Q: The target is a PadR family transcriptional regulator from an unclassified Rhodococcus.

Target sequence: MAKQGRDTRGLARFGEPGLLVLLSLSGGAKHGYAITADVLEQTGLQLGPGTLYGALTKMVDLGLISPLPSDDRRRPYEITMSGREALTAQITTWSRIVDTGRTRLAPA

Starting binder: SKEKMKMMDDAVYMVLDNSGKNQEELERDLKDAFDLILKVIKKAKGKERKELIKHFKDKKKEIKKELKKFNLEELYDKYEKLVDKIEAKN

Modelled complex:
């Protein structure tokens, strides 16, 4: 129970742009437009460009993703091992929340 | 600082390069991109802030040329005034 949830607190919110970006990049390296398209397709949520690039910068700073070399504006990003660990931890947490909710909302 | 400058550019040009959007959607997305630029400049301090402000202003002609295609060049002027306020407060 202890201290491990604390390390992912900044990414703990369901629907947070960083989580959506990590989820998209777990499916393969891609550039910003492709991330936005993937998130829209998978979740129905539209990430604005400022929101997207704000999240990308934060996650690069945290070591959760890494920019790949590119000569143009379409720089791809890839998820790191730390990013995969953070995503997995967050999914585990949300899976427990979903399971609890389904149990409590089930018909008697 | 160089990565932040690239991010600022990428946010704006993503909108401008992929503009199958109607005017309202385009304006909304450009505002979101400029809001990011403003936040990045506000968080920076000292020499980095000055470099980021210089970078934003150096792009003025290029960005306004693109914005003119959509009748939105005044949007840059609005955000430049906000950046000027940040610069004046030092």
């Amino acid at each position: 129970m202890a201290k491990q949830g604390r390390d992912t607190r900044g990414l703990a919110r369901f629907g947070e742009p960083g989580l959506l970006v990590l989820l998209s990049l777990s499916g393969g390296a891609k550039h910003g437009y492709a991330i936005t398209a993937d998130v829209l397709e998978q979740t129905g949520l539209q990430l604005g460009p400022g929101t997207l690039y704000g999240a990308l910068t934060k996650m690069v700073d945290l070591g959760l993703i890494s920019p790949l070399p590119s000569d143009d504006r379409r720089r791809p990003y890839e998820i790191t091992m730390s990013g995969r660990e953070a995503l997995t931890a967050q999914i585990t947490t949300w899976s427990r929340i979903v399971d609890t909710g389904r149990t409590r909302l089930a018909p008697a | 600082s160089k990565e932040k400058m690239k991010m600022m550019d990428d946010a704006v040009y993503m909108v401008l390069d992929n503009s199958g959007k109607n005017q309202e959607e385009l304006e909304r997305d450009l505002k979101d991109a400029f809001d990011l630029i403003l936040k990045v400049i506000k968080k920076a301090k000292g020499k980095e802030r000055k470099e980021l402000i210089k970078h934003f202003k150096d792009k003025k002609k290029e960005i306004k040329k693109e914005l003119k295609k959509f009748n939105l060049e005044e949007l840059y002027d609005k955000y430049e005034k906000l950046v000027d306020k940040i610069e004046a407060k030092n």

A: All structures here, and all verdicts on whether a change helps, harms or preserves binding, come from computation rather than measurement.

Q: What happens when the binder changes E to D at position 3 and D to N at position 29?

A: Predicted binding is reduced. E3, in the first helix, forms a salt bridge with the target's R75, and D29, in the second, rests against its P49. The variant cannot be placed reliably, so its contacts are unknown. A shorter acid may fall short of R75, but neither change is isolated.

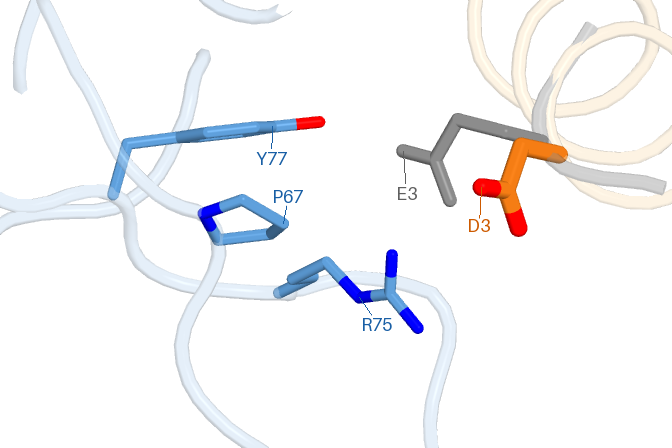
E to D at position 3, overlaid on the earlier pose near P67, R75 and Y77, with the old side chain gray, the new orange and the target's residues blue. Only one of the repeated predictions is pictured each time, with dashes for its possible hydrogen bonds; only those that persist from model to model count as bonds in the text.

Q: And E to D at position 3 with A to N at position 11?

A: The pair is computed to be unfavorable, and no dependable pose emerges. The binder's small A11 lies against the target's Y53, where a larger, polar group may fit poorly, though D3 could also be responsible.

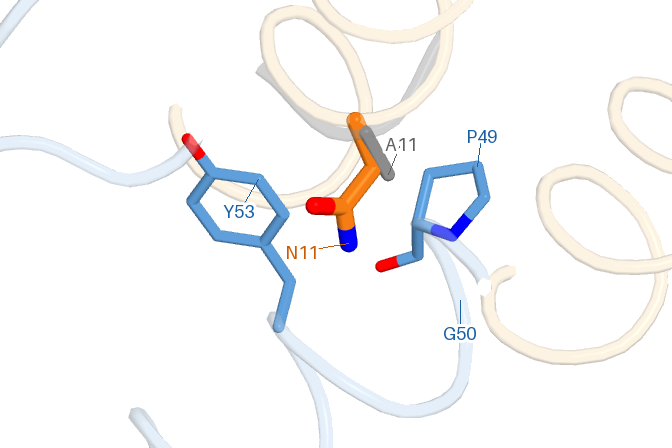
A to N at position 11, overlaid on the earlier pose near P49, G50 and Y53.

Q: What about M to L at position 7 alone?

A: The predicted effect is negative. M7, in the first helix, touches the target's Y53 and T57. Branched leucine may fit this version of the interface less readily than flexible methionine, but the pose is too uncertain to tell.

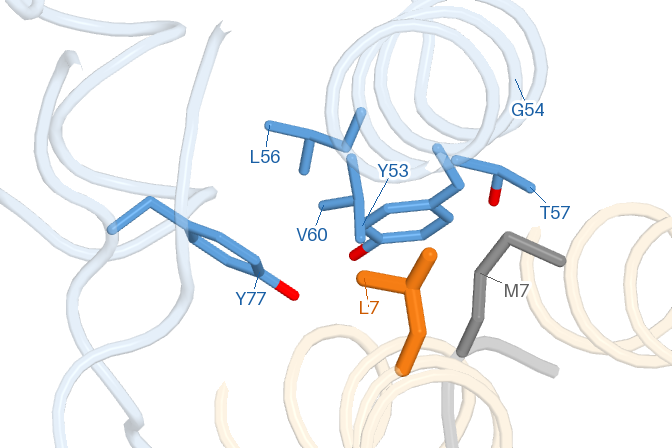
M to L at position 7, near Y53, T57, V60 and Y77.

Q: How does a round fare with E to D at position 3, M to Q at position 7 and D to E at position 10?

A: Predicted binding is reduced, with no trustworthy placement. The binder's M7 and D10 both meet the target's Y53. Glutamine makes a greasy contact polar while both acids change reach, and the effects cannot be separated.

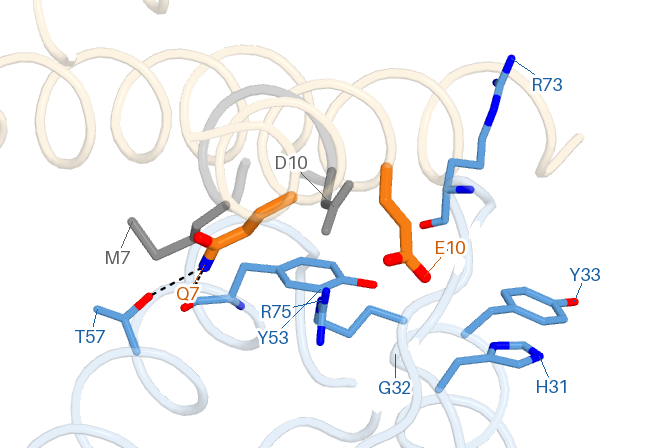
D to E at position 10 and M to Q at position 7, near Y53, T57, R73 and R75.

Q: Next, K to Y at position 6 and A to E at position 11?

A: This is computed to be unfavorable. The binder's K6 hydrogen-bonds to the backbone of the target's D72 and lies along R75, despite their like charges. Losing that bond or pressing an acid against the target's Y53 could hurt, but the new arrangement is unresolved.

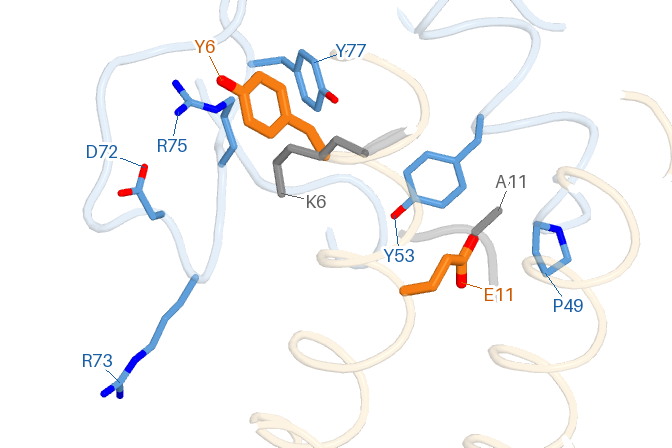
K to Y at position 6 and A to E at position 11, near Y53, D72 and R75.

Q: What about M to I at position 7, D to L at position 10 and D to E at position 17?

A: Together their predicted effect is negative. They alter two contacts with the target's Y53 and lengthen D17, the first-helix acid paired with its R73. Without a credible pose, no single cause stands out.

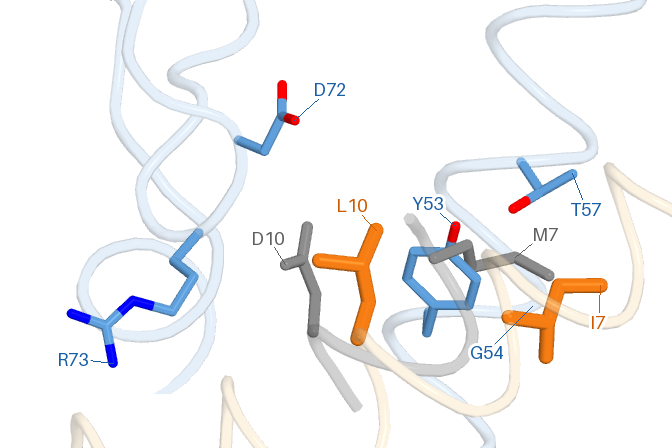
M to I at position 7 and D to L at position 10, near Y53, T57 and R73.

Q: And D to S at position 17 by itself?

A: Predicted binding is reduced, and the binder's placement becomes uncertain. Serine is uncharged and cannot keep the salt bridge to the target's R73, which suggests that this pairing matters.

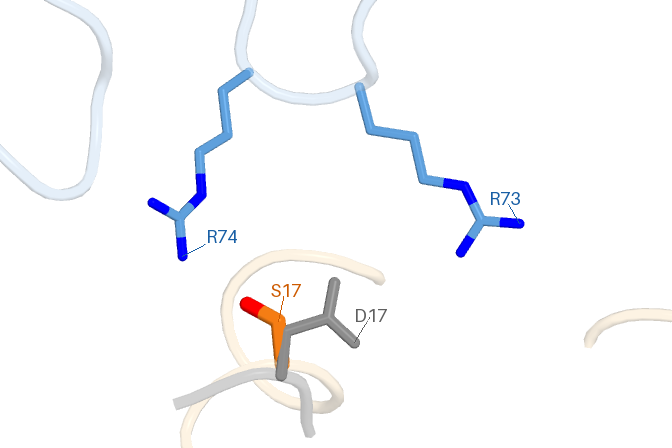
D to S at position 17, near R73 and R74.

Q: Suppose E becomes Q at position 3 and D becomes Q at position 17?

A: The combination is computed to be unfavorable, with no reliable pose. Amides cannot form the salt bridges to the target's R75 and R73. Given the serine result, position 17 alone might account for it.

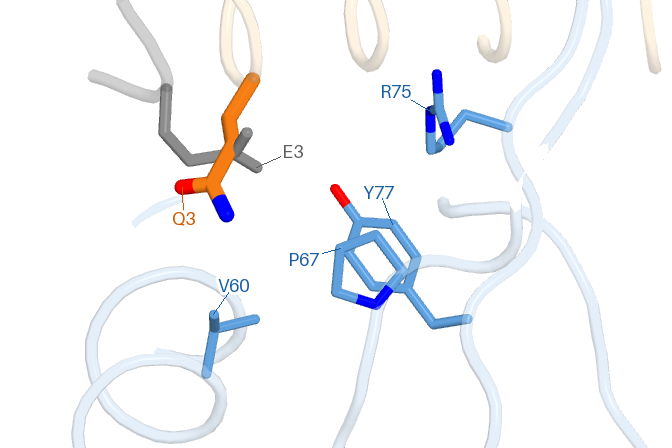
E to Q at position 3, near V60, P67, R75 and Y77.

Q: What comes of D to F at position 10 and D to I at position 29?

A: The predicted effect is negative. The binder's acids beside the target's Y53 and P49 give way to hydrophobic groups. Those might seem to suit the two rings, but no convincing complex emerges to explain the loss.

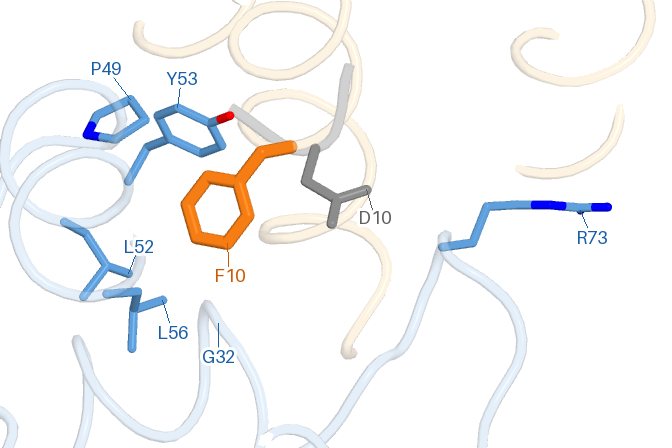
D to F at position 10, near P49, Y53, L56 and R73.

Q: How about M to H at position 14?

A: Predicted binding is essentially unchanged, so the starting binder remains the best design so far. M14, in the first helix, touches the target's Y33, T36, P49, L52 and Y53, while histidine keeps only the tyrosines. The binder's D10 gains a hydrogen bond to the target's Y77 and its L36 reaches G54, but its D32 loses contact with G50 and a backbone hydrogen bond to T51. Gains and losses seem to balance.

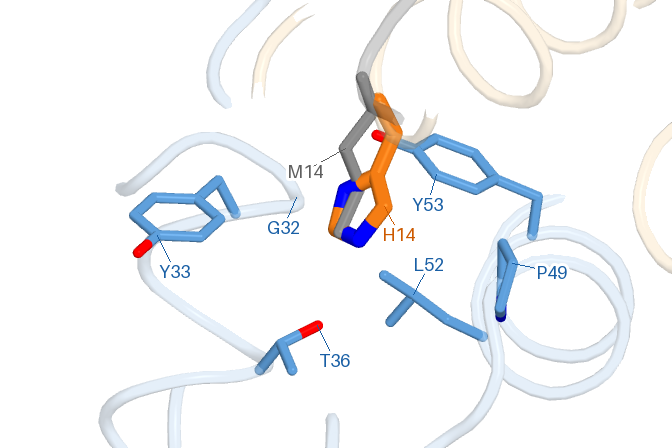
M to H at position 14, near Y33, T36, P49, L52 and Y53.

Q: Now K to N at position 6, M to N at position 7 and N to F at position 18?

A: Predicted binding is reduced. The shorter asparagines may lose their hold on the target's D72, Y53 and T57, while the binder's loop residue 18 grows bulkier beside the target's Y33. The doubtful pose leaves the cause open.

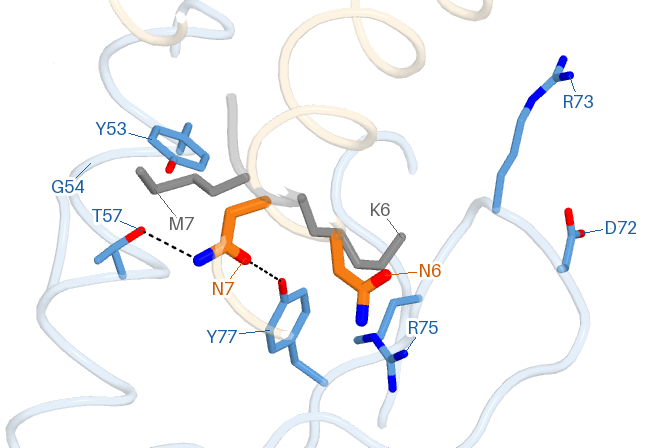
M to N at position 7 and K to N at position 6, near Y53, T57, D72 and R75.

Q: And N to R at position 18 alone?

A: It is computed to be unfavorable. Arginine can lie against an aromatic ring such as the target's Y33, which N18 touches, but here the binder finds no dependable placement. The contacts do not explain why.

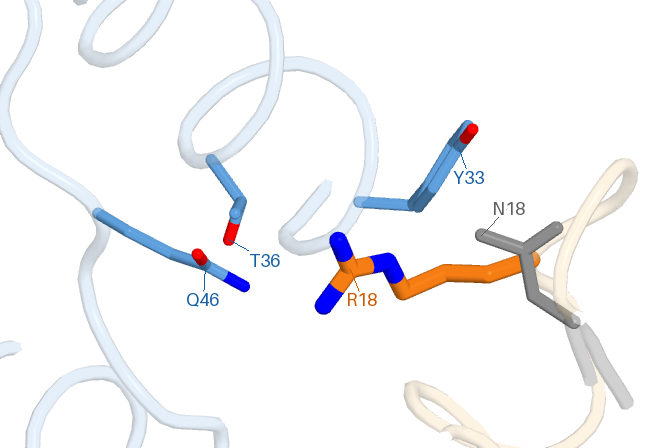
N to R at position 18, near Y33, T36 and Q46.

Q: What about M to V at position 7 and D to W at position 17?

A: The predicted effect is negative, with the pose unsettled. Valine has less reach toward the target's Y53 and T57, and tryptophan removes the charge facing its R73. Either could contribute.

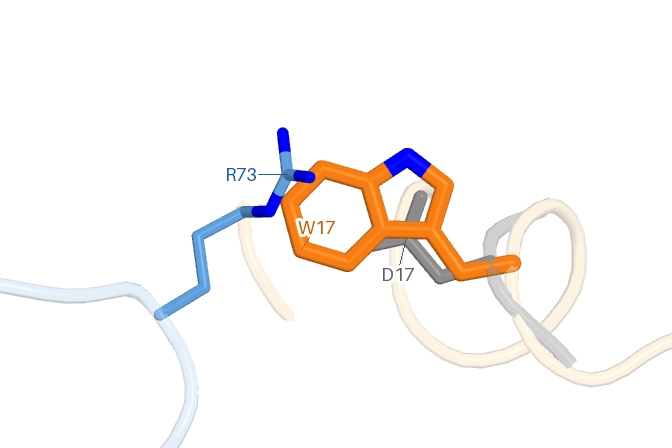
D to W at position 17, overlaid on the earlier pose beside R73.

Q: How do A to L at position 11, Y to K at position 13 and D to F at position 29 fare?

A: Predicted binding is reduced. The binder's Y13 lies against the target's R73, which could repel a lysine, and the other changes add bulk beside its Y53 and P49. These remain guesses without a reliable pose.

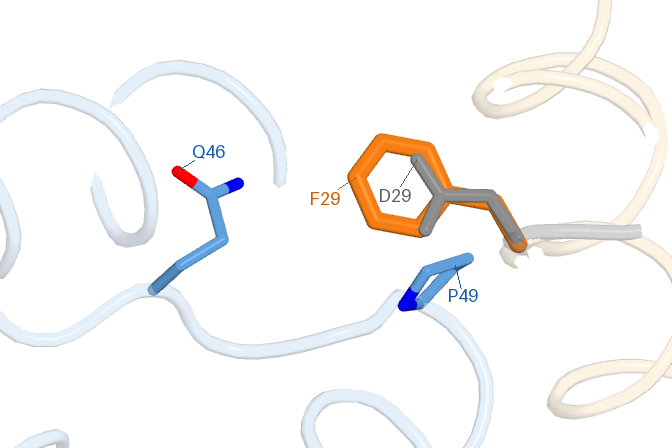
D to F at position 29, overlaid on the earlier pose near Q46 and P49.

Q: What about M to H at position 14, N to K at position 18 and L to Y at position 36?

A: Predicted binding is greatly improved, and this becomes the best design so far. In the second helix, L36 touches the target's G50 and Y53; Y36 instead meets Y53 and G54 and hydrogen-bonds to T57. H14 sits among the target's G32, Y33, P49 and Y53, and K18 keeps the Y33 contact. The binder's D10 gains a salt bridge to R75 and a hydrogen bond to Y77, while its D32 trades contact with G50 and the T51 bond for contact with P49.

Histidine alone makes little difference, so the gain probably needs K18, Y36 or both. Tyrosine's ring and hydroxyl offer a plausible explanation, but that change is not isolated.

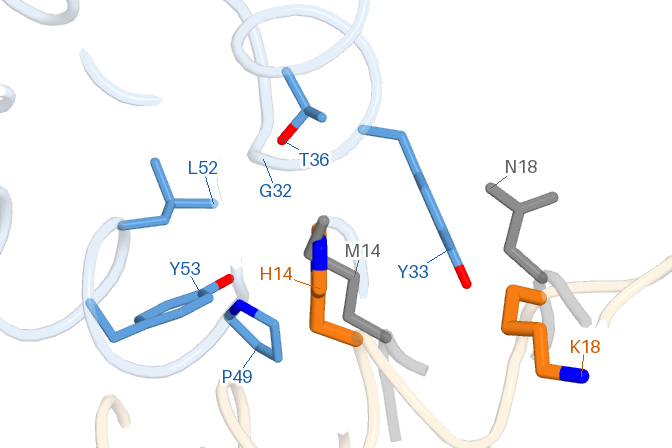
M to H at position 14 and N to K at position 18, near G32, Y33, P49 and Y53.

Q: On that design, what does E to V at position 3 do?

A: It is computed to be favorable and is carried forward. E3 touches the target's P67 and pairs with its R75, whereas valine only grazes V60 and P67. Those light contacts hardly explain the gain. Perhaps the salt bridge is dispensable now that the binder's D10 also engages R75.

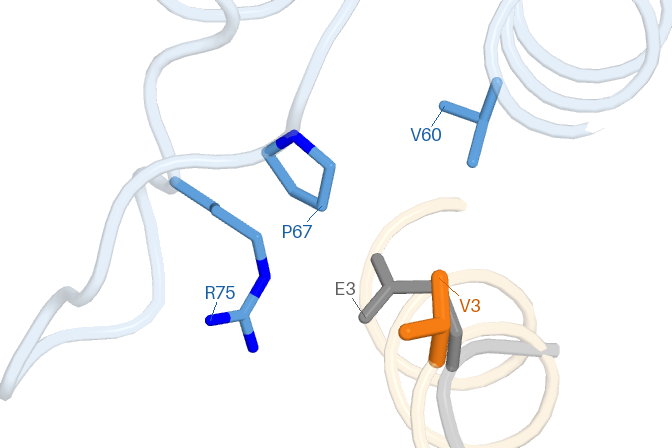
E to V at position 3, near V60, P67 and R75.

Q: And M to L at position 7 with I to W at position 63?

A: The predicted effect is positive, and both are kept. In the best design so far, M7 touches the target's L56, T57, V60 and Y77. Leucine retains all but L56, and the binder's V3 settles against P67. Position 63, in the third helix, makes no lasting target contact with either residue. Leucine alone is unfavorable in the starting binder, so the altered surroundings or an indirect effect of W63 may make the difference.

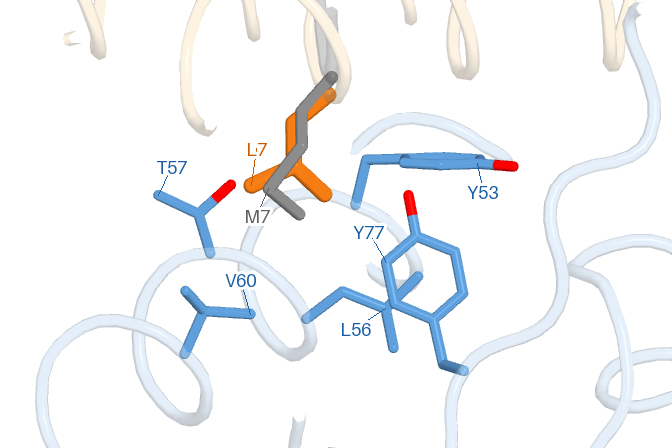
M to L at position 7, near L56, T57, V60 and Y77.

Q: Which design is best overall?

A: This last one, with V3, L7, H14, K18, Y36 and W63. Its predicted binding is greatly improved over the start, and its interface is modelled with confidence.

Final binder: SKVKMKLMDDAVYHVLDKSGKNQEELERDLKDAFDYILKVIKKAKGKERKELIKHFKDKKKEWKKELKKFNLEELYDKYEKLVDKIEAKN

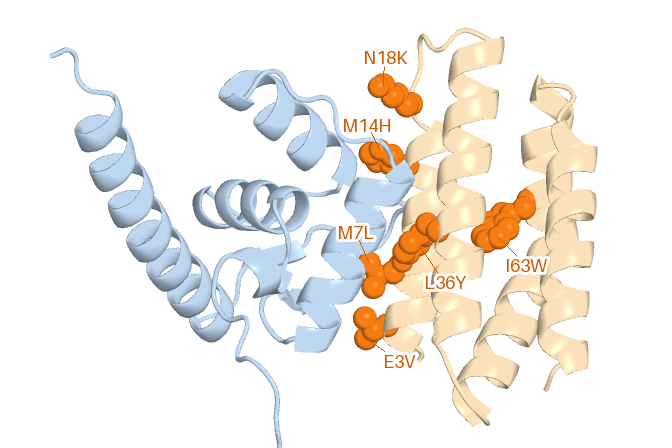
The final complex, with the target pale blue, the binder pale orange and the side chains that differ from the start as orange spheres.

Q: What does this target want from a binder?

A: The predictions favor surrounding the target's Y53 with the binder's D10, a small A11, histidine or methionine at 14, and Y36, whose hydroxyl reaches T57. Hydrophobic residues at 3 and 7 suit the patch formed by the target's V60, P67 and Y77. The binder's V15, D29 and D32 cover P49, with D32 also bonding to the G50 backbone, and its K18 meets Y33.

Charge pairs complete the modelled interface: the binder's D10 with the target's R75, D17 and E66 with R73, and K4 with D61.

The predictions argue against removing the acid at 17 or placing arginine at 18, at least in the starting binder. Larger residues at 11, polar ones at 7 and hydrophobic ones at 10 or 29 also fare poorly, though only in combinations, so those warnings are less certain.